# Computed variants of a nanobody against a Flavobacteriaceae sigma-factor sensor

The target was the sensor of an ECF-type sigma factor from Flavobacteriaceae; the sequence shown may be one domain of it. The site is mostly helical and chemically mixed. Greasy side chains (Leu31, Leu34, Leu138, Ile139) and tyrosines lie among many arginines and lysines, with few acids, such as Asp27, between them. A binder must therefore cover the greasy surface while answering a largely positive charge.

Every structure here was modelled, and every effect on binding is a computed ranking, not a laboratory measurement. Residues are numbered sequentially along each chain, not by an antibody scheme.

Target sequence: MNKLLYIGMLAAMLMTSAVFYGQNKPDRNKLKALKVAFFTERLSLSAKEAEVFWPLYNEYEEKKESLREREKSEIYEKLKNAESISESEAQNLLQQYLELEEQQEELDNEYFNRIAKTITARKTLMMFRAEYEFRRQLIKRYSEKQSGRRN

Starting nanobody, the first working design: QVQLVESGGGLVQAGGSLRLSCAASGSTFSDYAYGWYRQAPGKQRELVAVIVDPGVTKYADSVEGRSTISSDNAKNTVYLQLSSLKPEDTAVYYCNALRLSRLFSDDDDDYWGQGTQVTVSS

## 1. V50T, R102F, L103F

In CDR2, Val50 touched target Ile139 and Tyr142. In CDR3, Arg102 formed a salt bridge with target Asp27 but sat near the like-charged Lys30, and Leu103 lay against Leu138, Arg141 and Tyr142. The three edits together were predicted to leave a much weaker binder, so the working design stayed. No reliable placement emerged for the new side chains. Phenylalanine may have been too bulky for the space Leu103 filled.

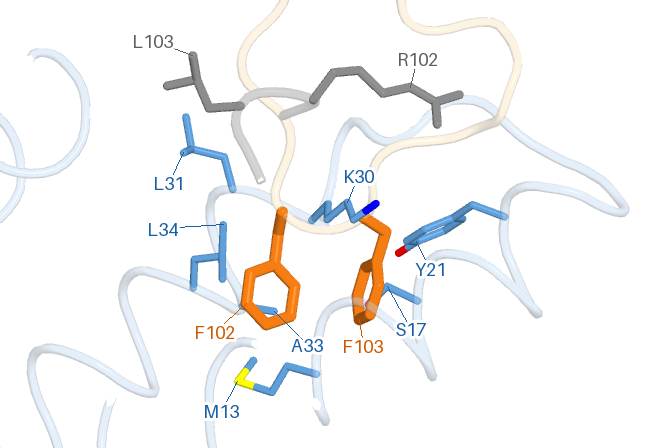
L103F and R102F, with the variant laid onto the earlier pose near target Lys30, Leu31 and Leu34; old side chains are gray, new ones orange and target residues blue. The close-ups each come from a single predicted structure, whose polar contacts are dashed; the text follows the consensus of the predictions, so the two can differ.

## 2. R99L, R102S

Arg99, in CDR3, had no steady target contact; its neighbor Arg102 held the salt bridge with Asp27. Bearing both substitutions, the binder was predicted to bind the target with about unchanged strength, and the edits were not carried forward. Leu99 now lay against Asp27, while the backbone of Ser102 hydrogen-bonded to target Lys145. Losing the salt bridge may have been offset by removing a positive charge from beside Lys30.

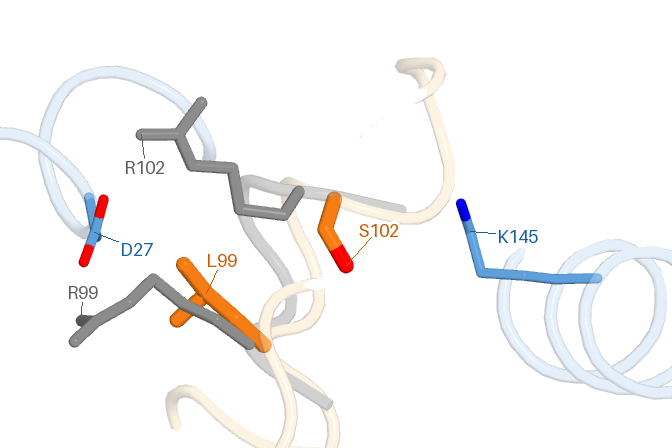
R102S and R99L, with target Asp27 and Lys145.

## 3. V56T, R102S, D110E

Val56, in CDR2, rested on target Arg135 and Ile139. At the end of CDR3, Asp110 paired with Arg149 and hydrogen-bonded to Gln146. Arg102 again gave up its bridge to Asp27. Of the two, the working design and this variant, the better predicted binder was neither, to within a small margin; the working design was kept. Thr56 and Glu110 retained their predecessors' contacts, and Ser102 made a backbone hydrogen bond to Lys145. Glutamate probably served because it keeps aspartate's negative charge.

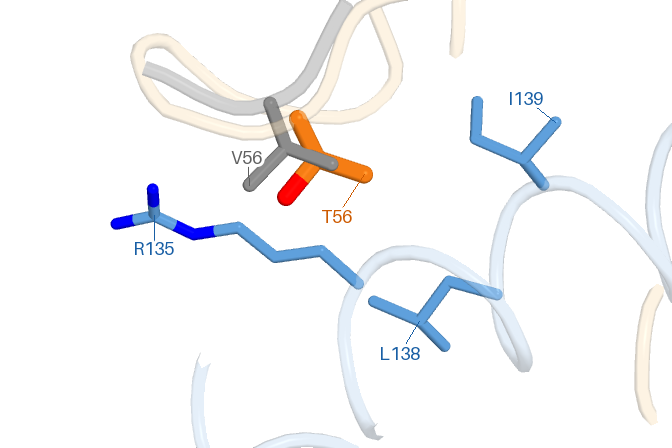
V56T, with the old binder laid onto the new pose, near target Arg135, Leu138 and Ile139.

## 4. S101H, L103M

Ser101, in CDR3, sat against target Asp27, and Leu103 covered Leu138, Arg141 and Tyr142. This pair of edits was predicted to leave a far weaker binder, and the working design stood. The model gave no trustworthy position for either new side chain. Histidine is much larger than serine and may have crowded the contact, though the pair cannot be separated.

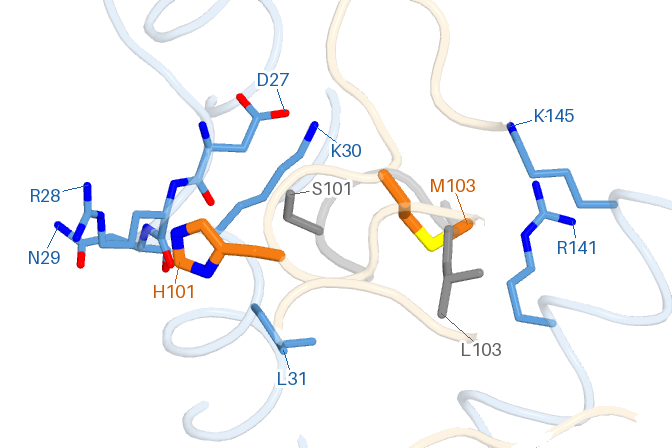
L103M and S101H, with the variant laid onto the earlier pose, near target Asp27, Leu31, Arg141 and Lys145.

## 5. T57I, S101K, D110Q

Thr57, in CDR2, only grazed target Ile139. Ser101 touched Asp27, and Asp110 held its salt bridge with Arg149. Bearing these three substitutions, the binder was predicted to bind the target far less strongly, and none was kept. Their contacts could not be modelled dependably. One likely factor is that glutamine lacks the charge with which Asp110 answered Arg149.

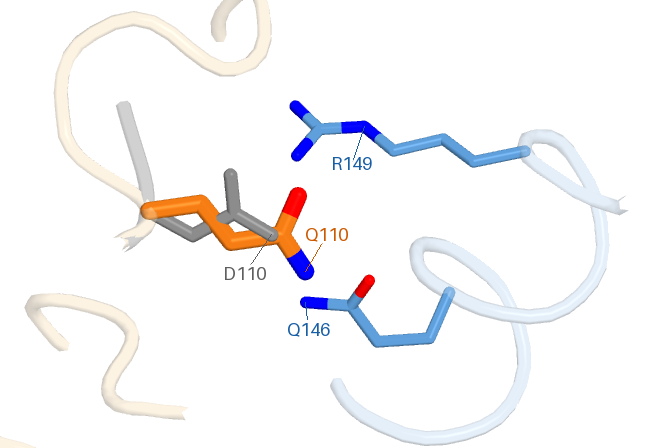
D110Q, with the variant laid onto the earlier pose, near target Gln146 and Arg149.

## 6. Y34N, N96I, S101R

Tyr34, in CDR1, made slight contact with target Tyr142. Asn96, at the start of CDR3, hydrogen-bonded to Tyr142 and Gln146, and Ser101 sat by Asp27. Of the two, the working design and this variant, the better predicted binder was the working design, by a wide margin. The new contacts remained unresolved. Isoleucine cannot form side-chain hydrogen bonds, so the polar link at position 96 was probably lost.

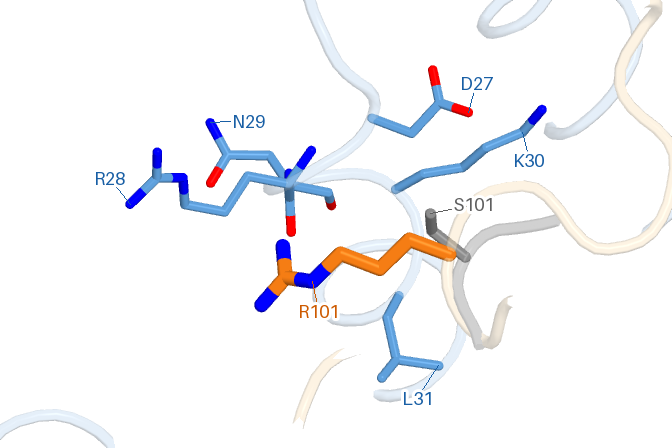
S101R, with the variant laid onto the earlier pose, near target Asp27, Arg28, Lys30 and Leu31.

## 7. F104M, D108E, D110S

These edits all fell in CDR3. Phe104 lay against target Leu34 and Arg141, while Asp108 and Asp110 both formed salt bridges with Arg149. Together the edits were predicted to leave a weaker binder, and the working design was retained. No clear set of new contacts could be assigned. Methionine lacks the aromatic ring that Phe104 set beside Arg141, which may have contributed.

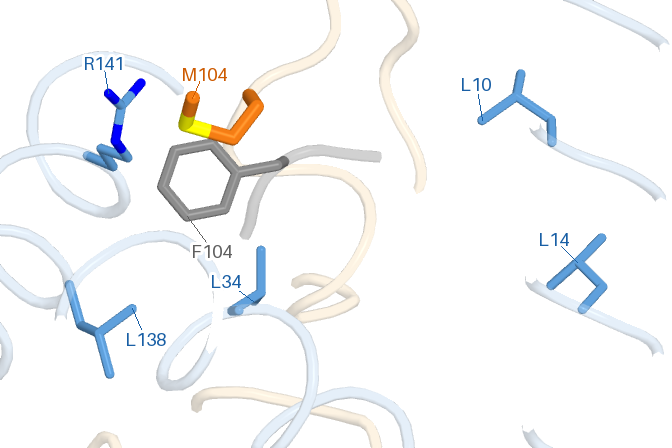
F104M, with target Leu34, Leu138 and Arg141.

## 8. Y34E, N96S, L103F

This variant altered the light contact of Tyr34 with target Tyr142, the hydrogen bonds of Asn96 to Tyr142 and Gln146, and the greasy contact of Leu103. Bearing the three substitutions, the binder was predicted to bind the target far less strongly, so the working design did not change. The replacements had no dependable modelled contacts. Serine is shorter than asparagine and may not have reached both polar partners.

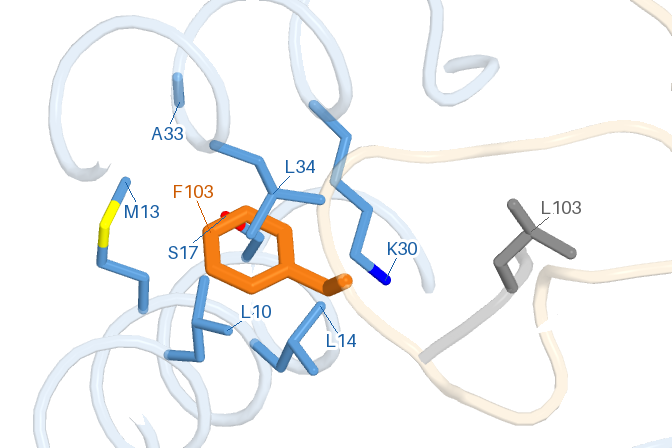
L103F, with the variant laid onto the earlier pose, near target Lys30, Ala33 and Leu34.

## 9. S101T

Here Ser101, beside target Asp27, was the only residue edited. Of the two, the working design and the S101T variant, the better predicted binder was the working design, which was kept. The contacts of Thr101 were uncertain. Because threonine keeps the hydroxyl and adds only a methyl group, tight space is a plausible reason.

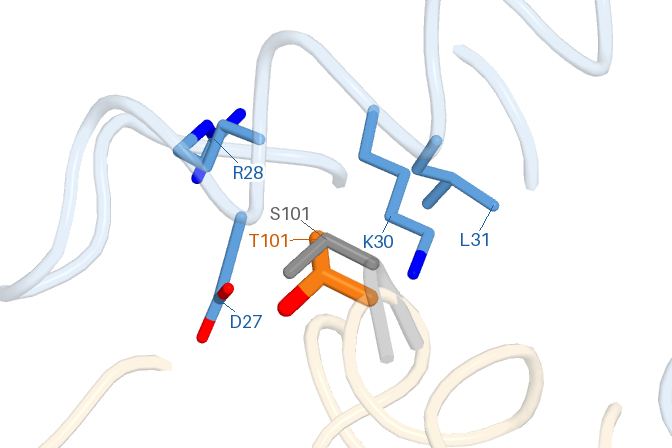
S101T, with target Asp27, Arg28, Lys30 and Leu31.

## 10. V52F

Val52, in CDR2, rested on target Leu138 and Ile139. This single edit was predicted to leave the binder weaker, and valine was retained. No firm contacts could be assigned to Phe52. The new side chain was still greasy, so its size, rather than its polarity, is the likelier problem.

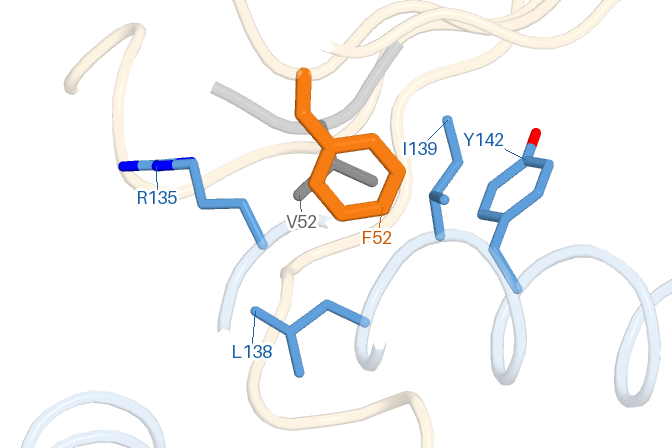
V52F, with target Arg135, Leu138, Ile139 and Tyr142.

## 11. N96R, S101G

Asn96 hydrogen-bonded to target Tyr142 and Gln146, and Ser101 touched Asp27. Bearing both substitutions, the binder was predicted to bind the target more strongly, and it became the working design. The pose shifted. The Arg96 side chain hydrogen-bonded to the target backbone at Lys145 and Gln146, its own backbone bonded to Tyr142, and Gly101 made only light contact. Arginine's longer polar side chain may have helped, but the pair does not show which edit mattered.

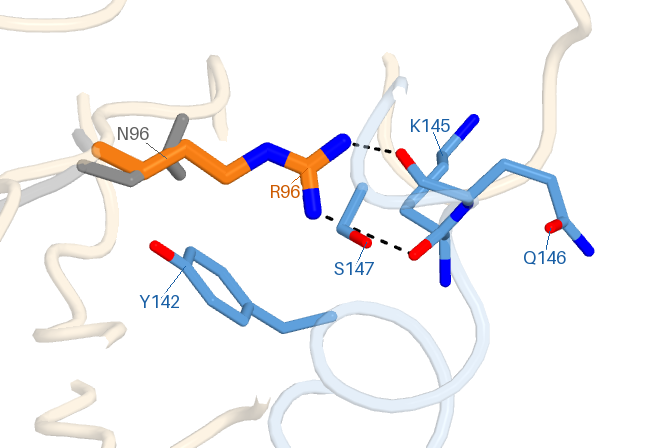
N96R, with target Tyr142, Lys145, Gln146 and Ser147.

## 12. R99L

In the shifted pose, CDR3 residue Arg99 formed a salt bridge with target Asp27. Of the two, the working design and the R99L variant, the better predicted binder was the variant, by a large margin, and Leu99 was carried forward. It now lay against target Asn24. Elsewhere, binder Thr28 and Asp31 gained contacts with target Arg28, while binder Asp53 lost its salt bridge with Arg135. The contacts do not fully explain so large a gain, since a salt bridge was given up at the edited position itself.

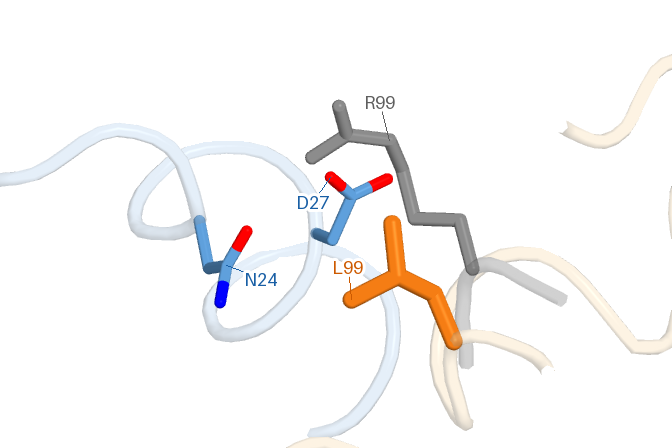
R99L, with target Asn24 and Asp27.

## 13. Y34R

Tyr34 still only brushed target Tyr142. Replacing it alone was predicted to leave a far weaker binder, and tyrosine was kept. Arg34 made the same slight contact, while Thr28 lost its hydrogen bond to target Arg28. Loss of the aromatic ring near Tyr142 may matter, but the contacts account poorly for the size of the drop.

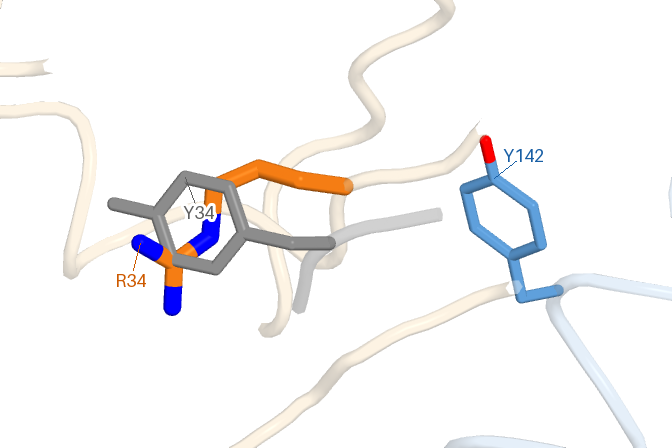
Y34R, with target Tyr142.

## 14. R102S

Arg102 held its salt bridge with target Asp27. Bearing this one substitution, the binder was predicted to bind the target with about the same strength, and arginine remained in the working design. Ser102 hydrogen-bonded to Asp27 through its side chain, and to Asp27 and Lys145 through its backbone. These polar contacts probably compensated for the lost ionic one.

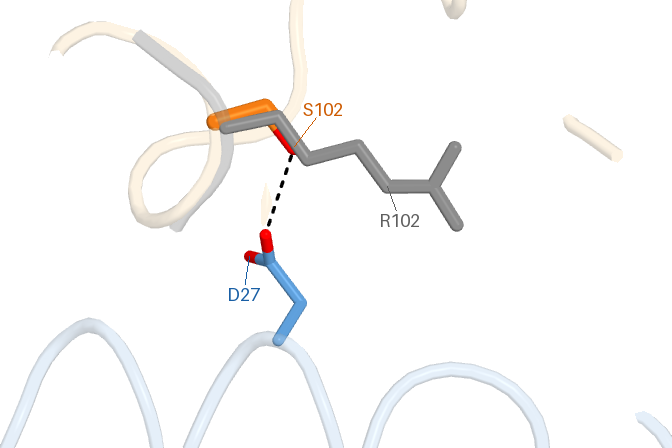
R102S, with target Asp27.

## 15. V50A, L98D, D108N

Val50 touched target Ile139 and Tyr142. In CDR3, Leu98 lay against Tyr142 and Lys145, and Asp108 now formed a salt bridge with Lys145. Of the two, the working design and this variant, the better predicted binder was the variant, which became the working design. Ala50 kept both of valine's contacts, Asp98 formed a salt bridge with Lys145, and Asn108 hydrogen-bonded to Arg149. Placing a negative charge at 98, opposite Lys145, may have helped, though the three effects were not separated.

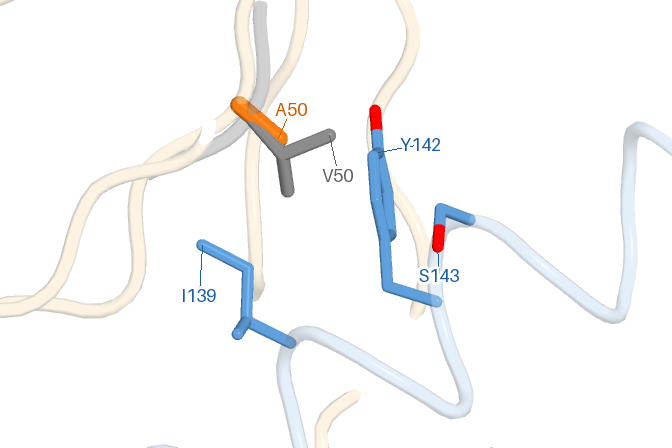
V50A, with target Ile139, Tyr142 and Ser143.

## 16. S27P, A33N, L103S

In CDR1, Ser27 hydrogen-bonded to target Asn24 and Ala33 lay against Tyr142. Leu103 still covered Leu138, Arg141 and Tyr142. The three edits were predicted to leave a far weaker binder, and none was adopted. The new side chains could not be placed with confidence. Serine is small and polar, so it probably covered the greasy surface under position 103 poorly.

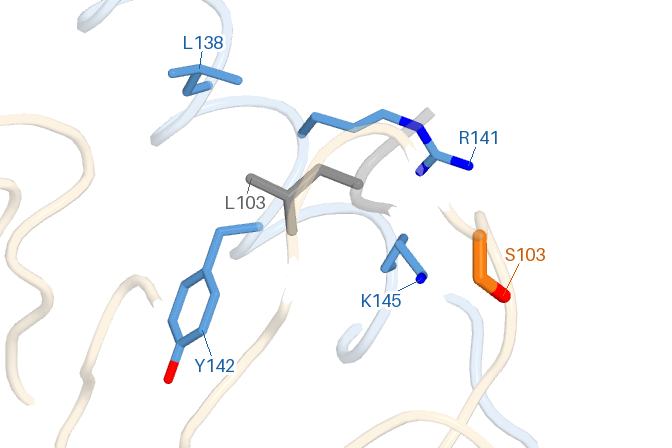
L103S, with the variant laid onto the earlier pose, near target Leu138, Arg141, Tyr142 and Lys145.

## The best design and what this target wants

The best design was the variant from section 15, predicted to bind far more strongly than the starting nanobody. It carried V50A, N96R, L98D, R99L, S101G and D108N.

Final sequence: QVQLVESGGGLVQAGGSLRLSCAASGSTFSDYAYGWYRQAPGKQRELVAAIVDPGVTKYADSVEGRSTISSDNAKNTVYLQLSSLKPEDTAVYYCRADLLGRLFSDDNDDYWGQGTQVTVSS

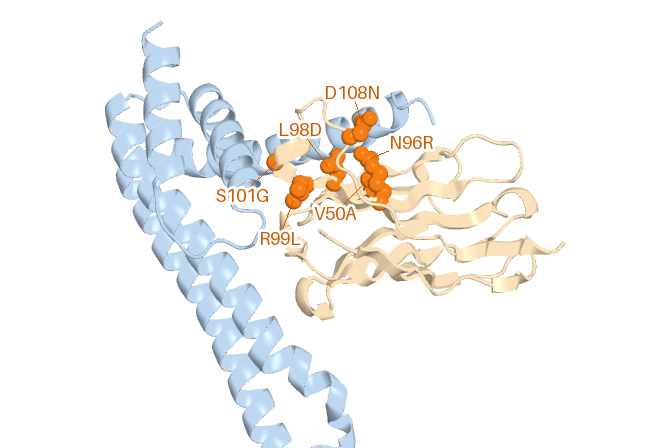
The whole final complex, with the target pale blue, the binder pale orange, and the side chains that differ from the start shown as orange spheres.

The predictions favor a compact, greasy core. Leucine at 103 covered target Leu138, Arg141 and Tyr142, and every set that replaced it with phenylalanine, methionine or serine fell far behind, although always alongside other edits. Valine at 52 suited Leu138 and Ile139 better than phenylalanine did, in a clean single test. Position 101 appears to want a very small residue: threonine alone was unfavorable, larger residues appeared only in losing sets, and glycine came in with a gain shared with N96R.

Around that core, the predictions favor polar groups matched to the target. Arginine at 96 could reach the target backbone near Lys145 and Gln146, and aspartate at 98 could answer Lys145, but both arrived with other edits. An acid at 110 suits Arg149: glutamate was tolerated, while the neutral replacements appeared only in losing sets. Tyrosine at 34 is best left alone, since arginine there was costly by itself, despite the slight contact.

Two positions call for caution. Leucine at 99 helped greatly in the shifted pose, yet made little difference in the starting design when paired with R102S, so its value seems to depend on context. At 102, arginine and serine ranked about equally, which suggests that a salt bridge to Asp27 is useful but replaceable. What to avoid, on these predictions, is bulk at 52 and 101, lost greasy cover at 103, and lost negative charge opposite Arg149.